Q: The target is a barstar family protein from Bradyrhizobium: MTSKAALLATLAAQLGLPDYFGNTWDAFEECIRDLSWLPHGPVFVAHADVPLISDVSNAMTYVAILNDAVCKMSRSADHPLSVAFPPQYRDQVMWLLRADHARRT

The starting binder is a nanobody: QVQLVESGGGLVQPGGSLRLSCAASGFTISNRLMGWYRQAPGKQRELVARFHRDLPTLYADSVKGRFTISGDNAKNTVYLQMNSLKPEDTAVYYCNAAIVVSVGMPPGDNYWGQGTQVTVSS

How does it sit on the target?

A: All structures and outcomes here are computed, not measured. The binder's CDR3 loop runs along a target strand, with I99, V101 and V103 making backbone hydrogen bonds to target P42, F44, A46 and A48. Binder L33, H52, L55 and V100 gather around target F44, while binder Y37, N96, A98 and W112 meet target P42. Numbering is sequential along each chain, not an antibody scheme.

Q: Each design modifies the best design so far. Does A98G+M105L reduce predicted binding?

A: No, predicted binding holds, and the starting design stays. G98 largely lets go of target P42, while L105 covers target A46, H47 and A48 as methionine did. Binder I99 also reaches target L38.

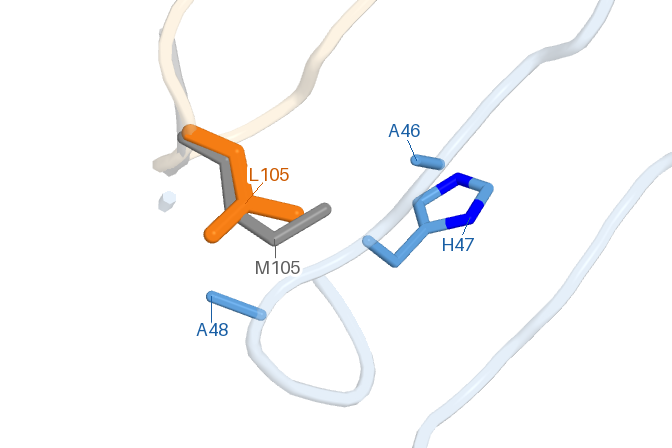
M105L beside target A46, H47 and A48, with the old side chain gray, the new one orange and target residues blue. Here and below, any dashes link polar atoms that lie close in one sampled model; the discussion ignores those that don't recur across predictions.

Q: Say whether R50L+H52Y+V100I hurts or helps.

A: It hurts predicted binding and is dropped. Leucine cannot reproduce R50's hydrogen bond to target S82, and the other substitutions enlarge side chains against target F44. The complex is too uncertain to show which matters.

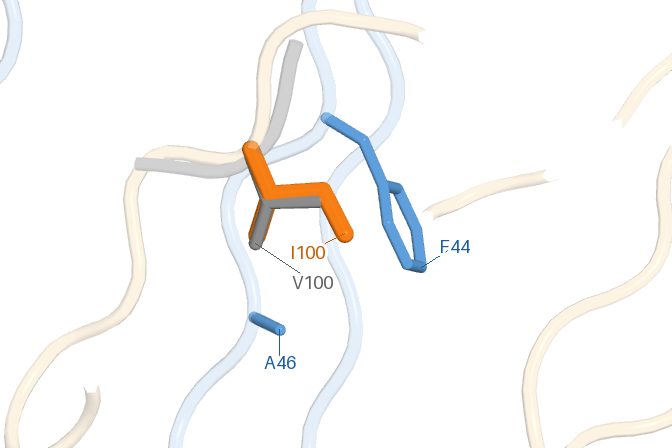
V100I beside target F44 and A46.

Q: Following L58E+I99Y, how does the binder compare with the best design so far?

A: It is predicted to bind far better, and both substitutions carry forward. Y99 keeps isoleucine's backbone pairing and contact with target V43, adding packing against target L38 and a hydrogen bond to the backbone of target Q14. A long aromatic side chain with a hydroxyl tip seems to suit this spot. Position 58, in CDR2, has no consistent contact either way, so tyrosine is the likelier cause, though it is not isolated.

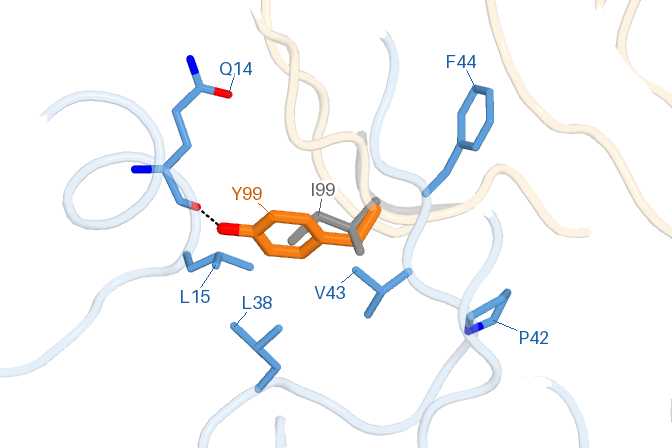
I99Y among target Q14, L38 and V43.

Q: Is V100I+N110P a neutral change?

A: No, it is predicted to be strongly detrimental and is discarded. I100 still rests on target F44. P110 meets target P39 but loses asparagine's hydrogen bond to the backbone of target H40. Proline cannot donate that bond and restricts the loop, either of which could explain the decline.

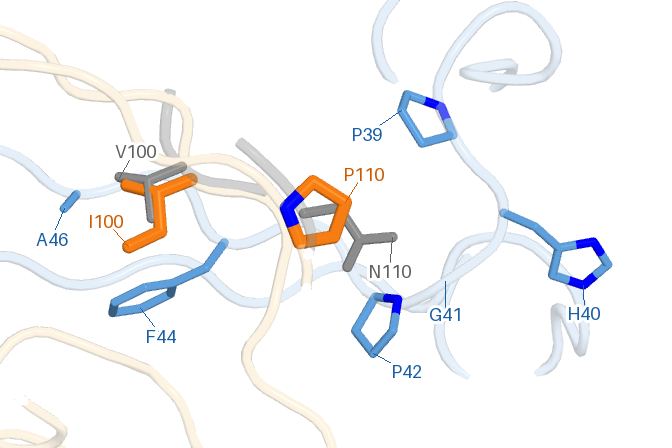
V100I+N110P near target P39, H40 and F44.

Q: Sort R50K+Y99V+V101M into stronger binder, weaker binder or no change.

A: A much weaker binder, by prediction, so it is set aside. K50 preserves the hydrogen bond to target S82, and M101 keeps valine's partners. V99, however, gives up tyrosine's reach to target Q14 and L38, a plausible cost. Binder W112 also loses its hydrogen bond to target H40.

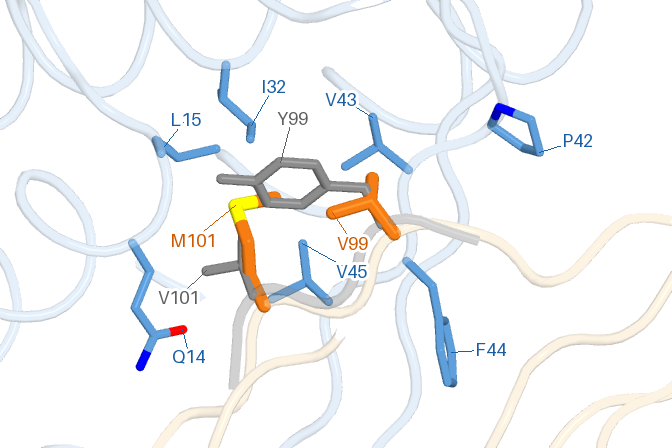
Y99V+V101M among target Q14, L15, V43 and V45.

Q: If we introduce G104S+N110M, should we expect improvement?

A: No, expect a steep decline, and neither is kept. G104 only grazes target A48, while N110 donates a hydrogen bond to target H40 that methionine's side chain cannot. That loss may matter, but no reliable structure emerges to confirm it.

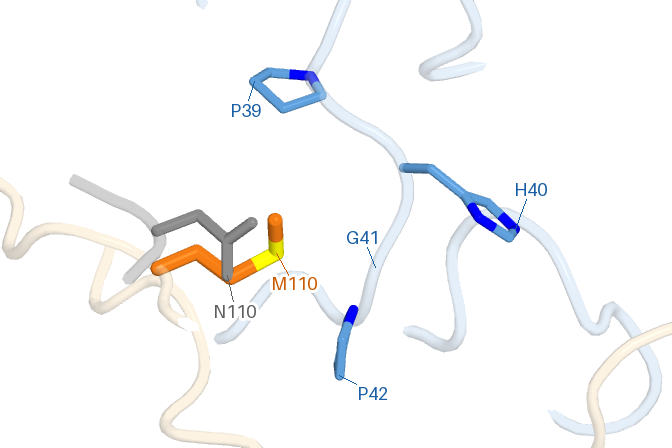
N110M beside target P39, H40 and G41.

Q: Does V100L+V101Y+P107H reduce predicted binding?

A: Yes, predicted binding falls sharply, and the design is dropped. L100 stays on target F44, but H107 loses proline's contact with target Q14. Y101 spreads onto target L38 and V43, while binder Y99 leaves target L38 and Q14 for P39 and G41. The tyrosines may be competing for the same space.

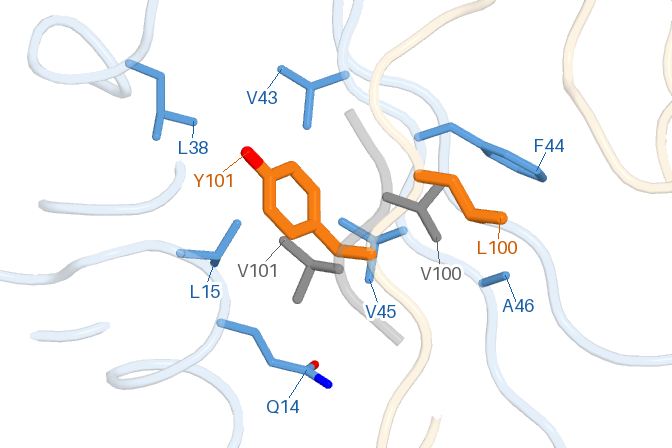
V100L+V101Y among target Q14, L38, V43 and F44.

Q: Does V100I+S102G hurt or help?

A: It helps predicted binding greatly, giving the new best design so far. The contacts do not explain why: I100 only brushes target Q14, F44 and A46, and G102 keeps serine's backbone hydrogen bond to target Q14. Glycine may let the loop adopt a less strained shape.

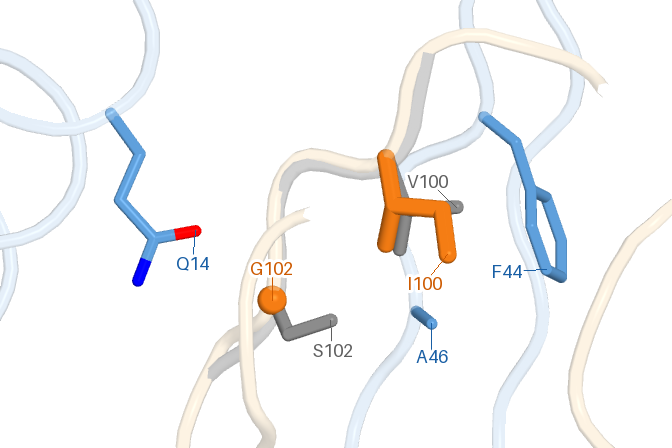
V100I+S102G beside target Q14, F44 and A46.

Q: Following R50N+I100V+V101I, how does the binder compare?

A: It is predicted to bind better and becomes the best design so far. N50 gives up the hydrogen bond to target S82, the restored V100 settles against target F44, and I101 adds target V43 to its packing on L15 and V45. Isoleucine may fill that hydrophobic patch more fully. Improving without I100 also hints that G102 drives the previous gain.

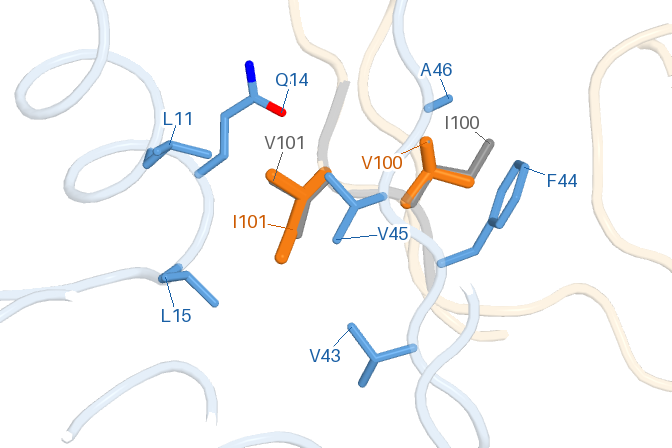
I100V+V101I among target L15, V43, F44 and V45.

Q: Is L33G+E58K+V103I neutral for binding?

A: No, the prediction is a large loss, so it is rejected. I103 gains target L11, but G33 in CDR1 removes a side chain from target F44, and binder V100 loses that ring too. Uncovering it is a plausible cause, although the charge reversal at position 58, still without a lasting contact, could contribute.

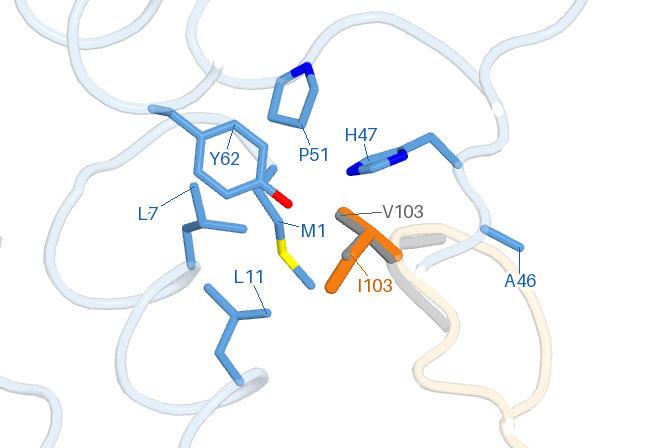
V103I among target L7, L11 and H47.

Q: Where does N96R+V103F belong: stronger, weaker or unchanged?

A: Far weaker in the prediction, and it is not kept. N96 normally lies against target P42, and V103 against target L7 and H47. The bulkier replacements may not fit, but the binder cannot be placed with confidence.

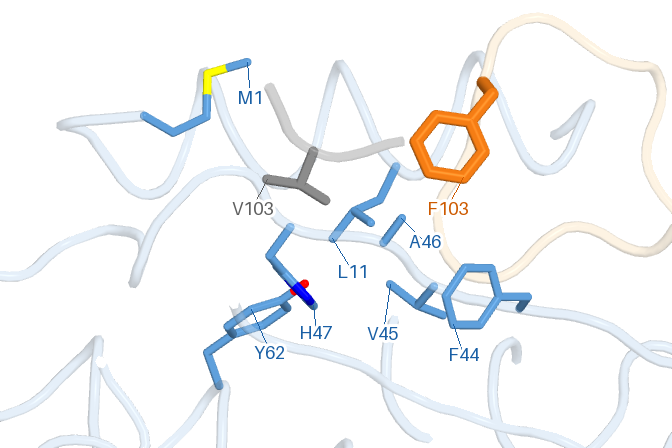
V103F, laid onto the earlier design's pose, near target L11, H47 and Y62.

Q: Should we expect D54W+G102Y+M105F to improve the binder?

A: No, expect a large decline, so none carries forward. W54 extends from target P87 across A84, F85 and P86, and Y102 adds target A46. Yet F105 abandons methionine's packing on target A46, H47 and A48, and binder V103 loses target L7 and its backbone bond to target A48. The added surface apparently cannot make up for a disturbed CDR3.

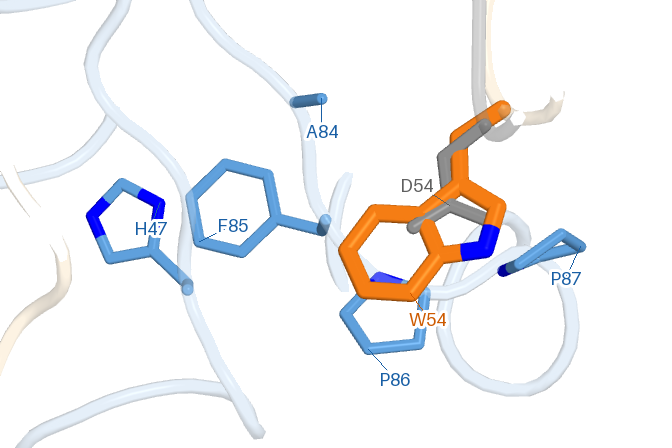
D54W beside target A84, F85, P86 and P87.

Q: Does E58R+N96K+Y99W reduce predicted binding?

A: Yes, the computed loss is severe, and the design is discarded. Tryptophan lacks the hydroxyl that Y99 offers target Q14, and lysine brings a long, charged side chain to the position beside target P42. Without a dependable structure, these remain possibilities.

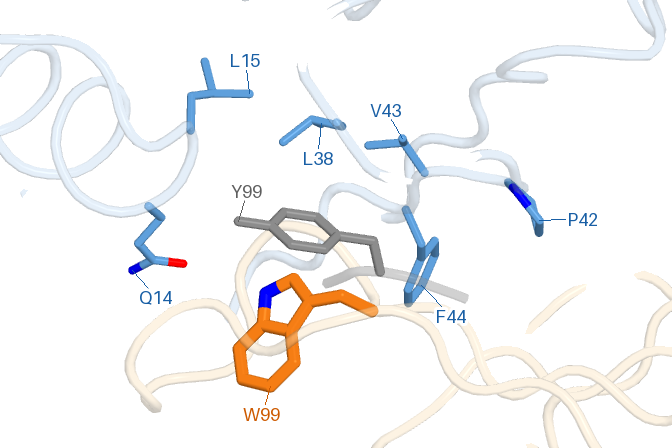
Y99W, laid onto the earlier design's pose, near target Q14, L38 and V43.

Q: Say whether L55I+Y59F+I101T hurts or helps.

A: It hurts predicted binding badly and is dropped. I55 still meets target A84, and position 59 has no stable contact before or after. T101 gains a hydrogen bond to target Q14 but loses target V43, suggesting that a polar group is a poor trade for hydrophobic packing here.

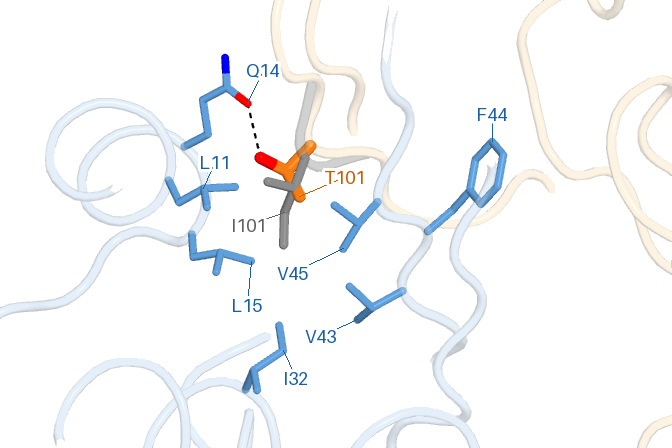
I101T among target Q14, L15, V43 and V45.

Q: Following N96M+G102L, how does the binder compare?

A: It is predicted to bind far worse than the best design so far, which stands. Leucine might hinder the backbone shape G102 uses at target Q14, or methionine might crowd target P42. The modelled arrangement is too doubtful to tell.

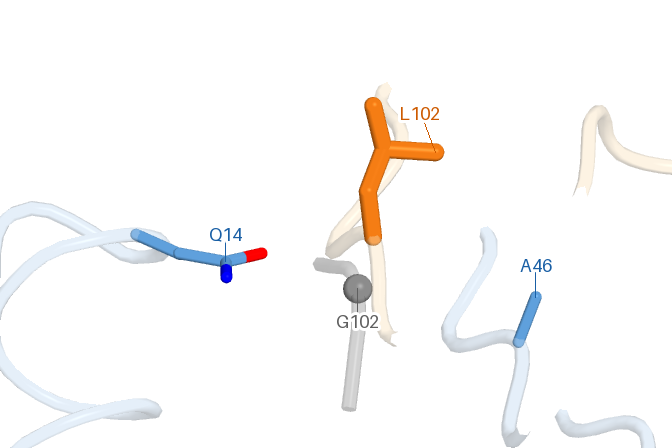
G102L beside target Q14 and A46.

Q: Is A98P+Y99W+P107A a neutral change?

A: No, it is predicted to be very harmful and is left behind. P98 still touches target P42. W99 retains the backbone pairing and adds target P39 but loses the hydrogen bond to target Q14, which A107 also scarcely reaches. A loosened hold on that residue may be responsible.

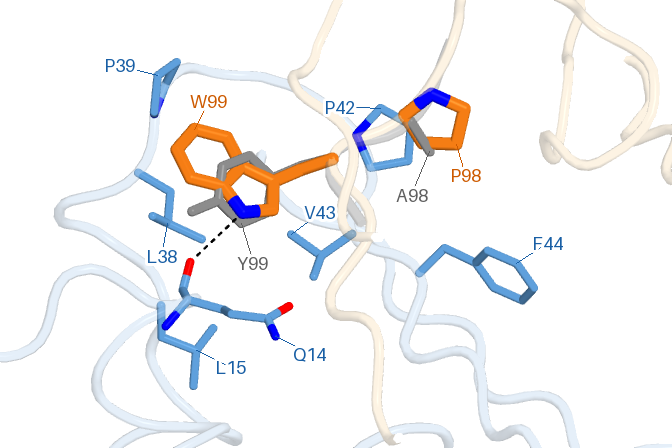
A98P+Y99W among target Q14, L38, P39 and P42.

Q: Sort L33K+G102V into stronger, weaker or no change.

A: Much weaker, by prediction, so neither stays. Lysine puts a charge where leucine covers target F44, and branched valine restricts the backbone that bonds to target Q14. Either could hurt, but there is no trustworthy placement to inspect.

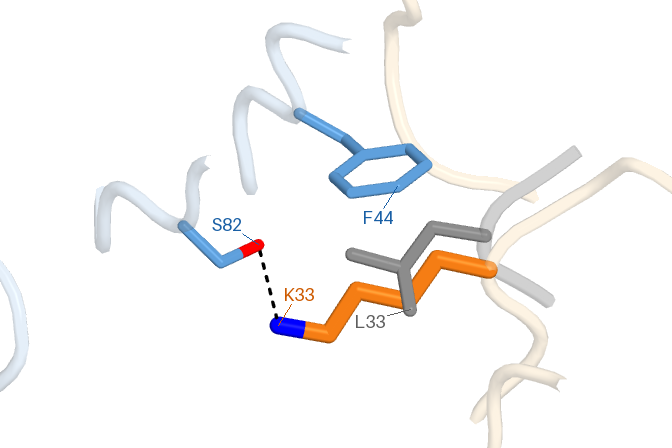
L33K beside target F44 and S82.

Q: If we introduce Y99W+M105L, should we expect improvement?

A: No, expect a decline, and the pair is not adopted. L105 keeps methionine's contacts, whereas W99 gains target P39 but loses target L38 and the hydrogen bond to target Q14. Since M105L is tolerated alongside A98G, tryptophan is the likelier cause.

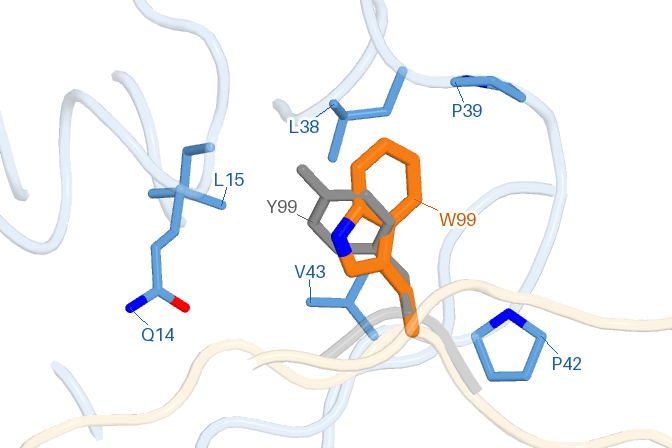
Y99W among target Q14, L38, P39 and V43.

Q: Which design is best overall?

A: The one carrying R50N+L58E+I99Y+V101I+S102G, which has a confidently modelled interface and is predicted to bind far better than the start: QVQLVESGGGLVQPGGSLRLSCAASGFTISNRLMGWYRQAPGKQRELVANFHRDLPTEYADSVKGRFTISGDNAKNTVYLQMNSLKPEDTAVYYCNAAYVIGVGMPPGDNYWGQGTQVTVSS

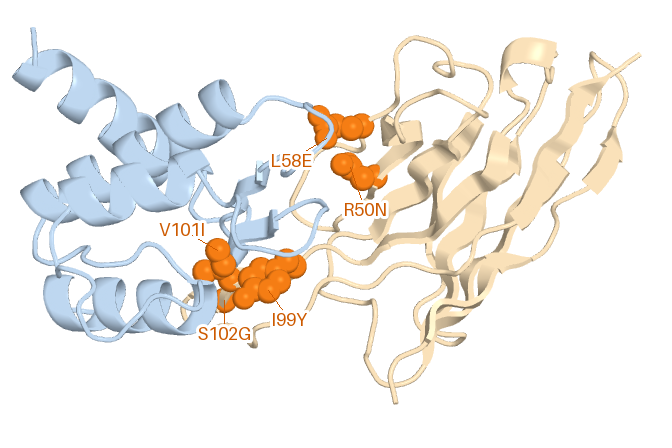
The final complex, with the target pale blue, the binder pale orange and side chains that differ from the start as orange spheres.

Q: What does this target want from a binder?

A: The predictions favor a CDR3 whose positions 99, 101 and 103 pair with the target backbone from P42 to A48. They favor tyrosine at 99, reaching target L38 and Q14; isoleucine at 101, against target L15, V43 and V45; and glycine at 102. Around that core, they favor keeping hydrophobic L33 and V100 on target F44, compact V103 against target L7 and H47, and N110 as a hydrogen bond donor to target H40.

Designs fare worse with valine or tryptophan at binder position 99, methionine, tyrosine or threonine at 101, bulky residues at 96 or 102, or replacements for L33 or N110. Because every substitution comes with others, these preferences are inferences. Added contacts tend not to pay in the predictions when they disturb the CDR3's existing fit.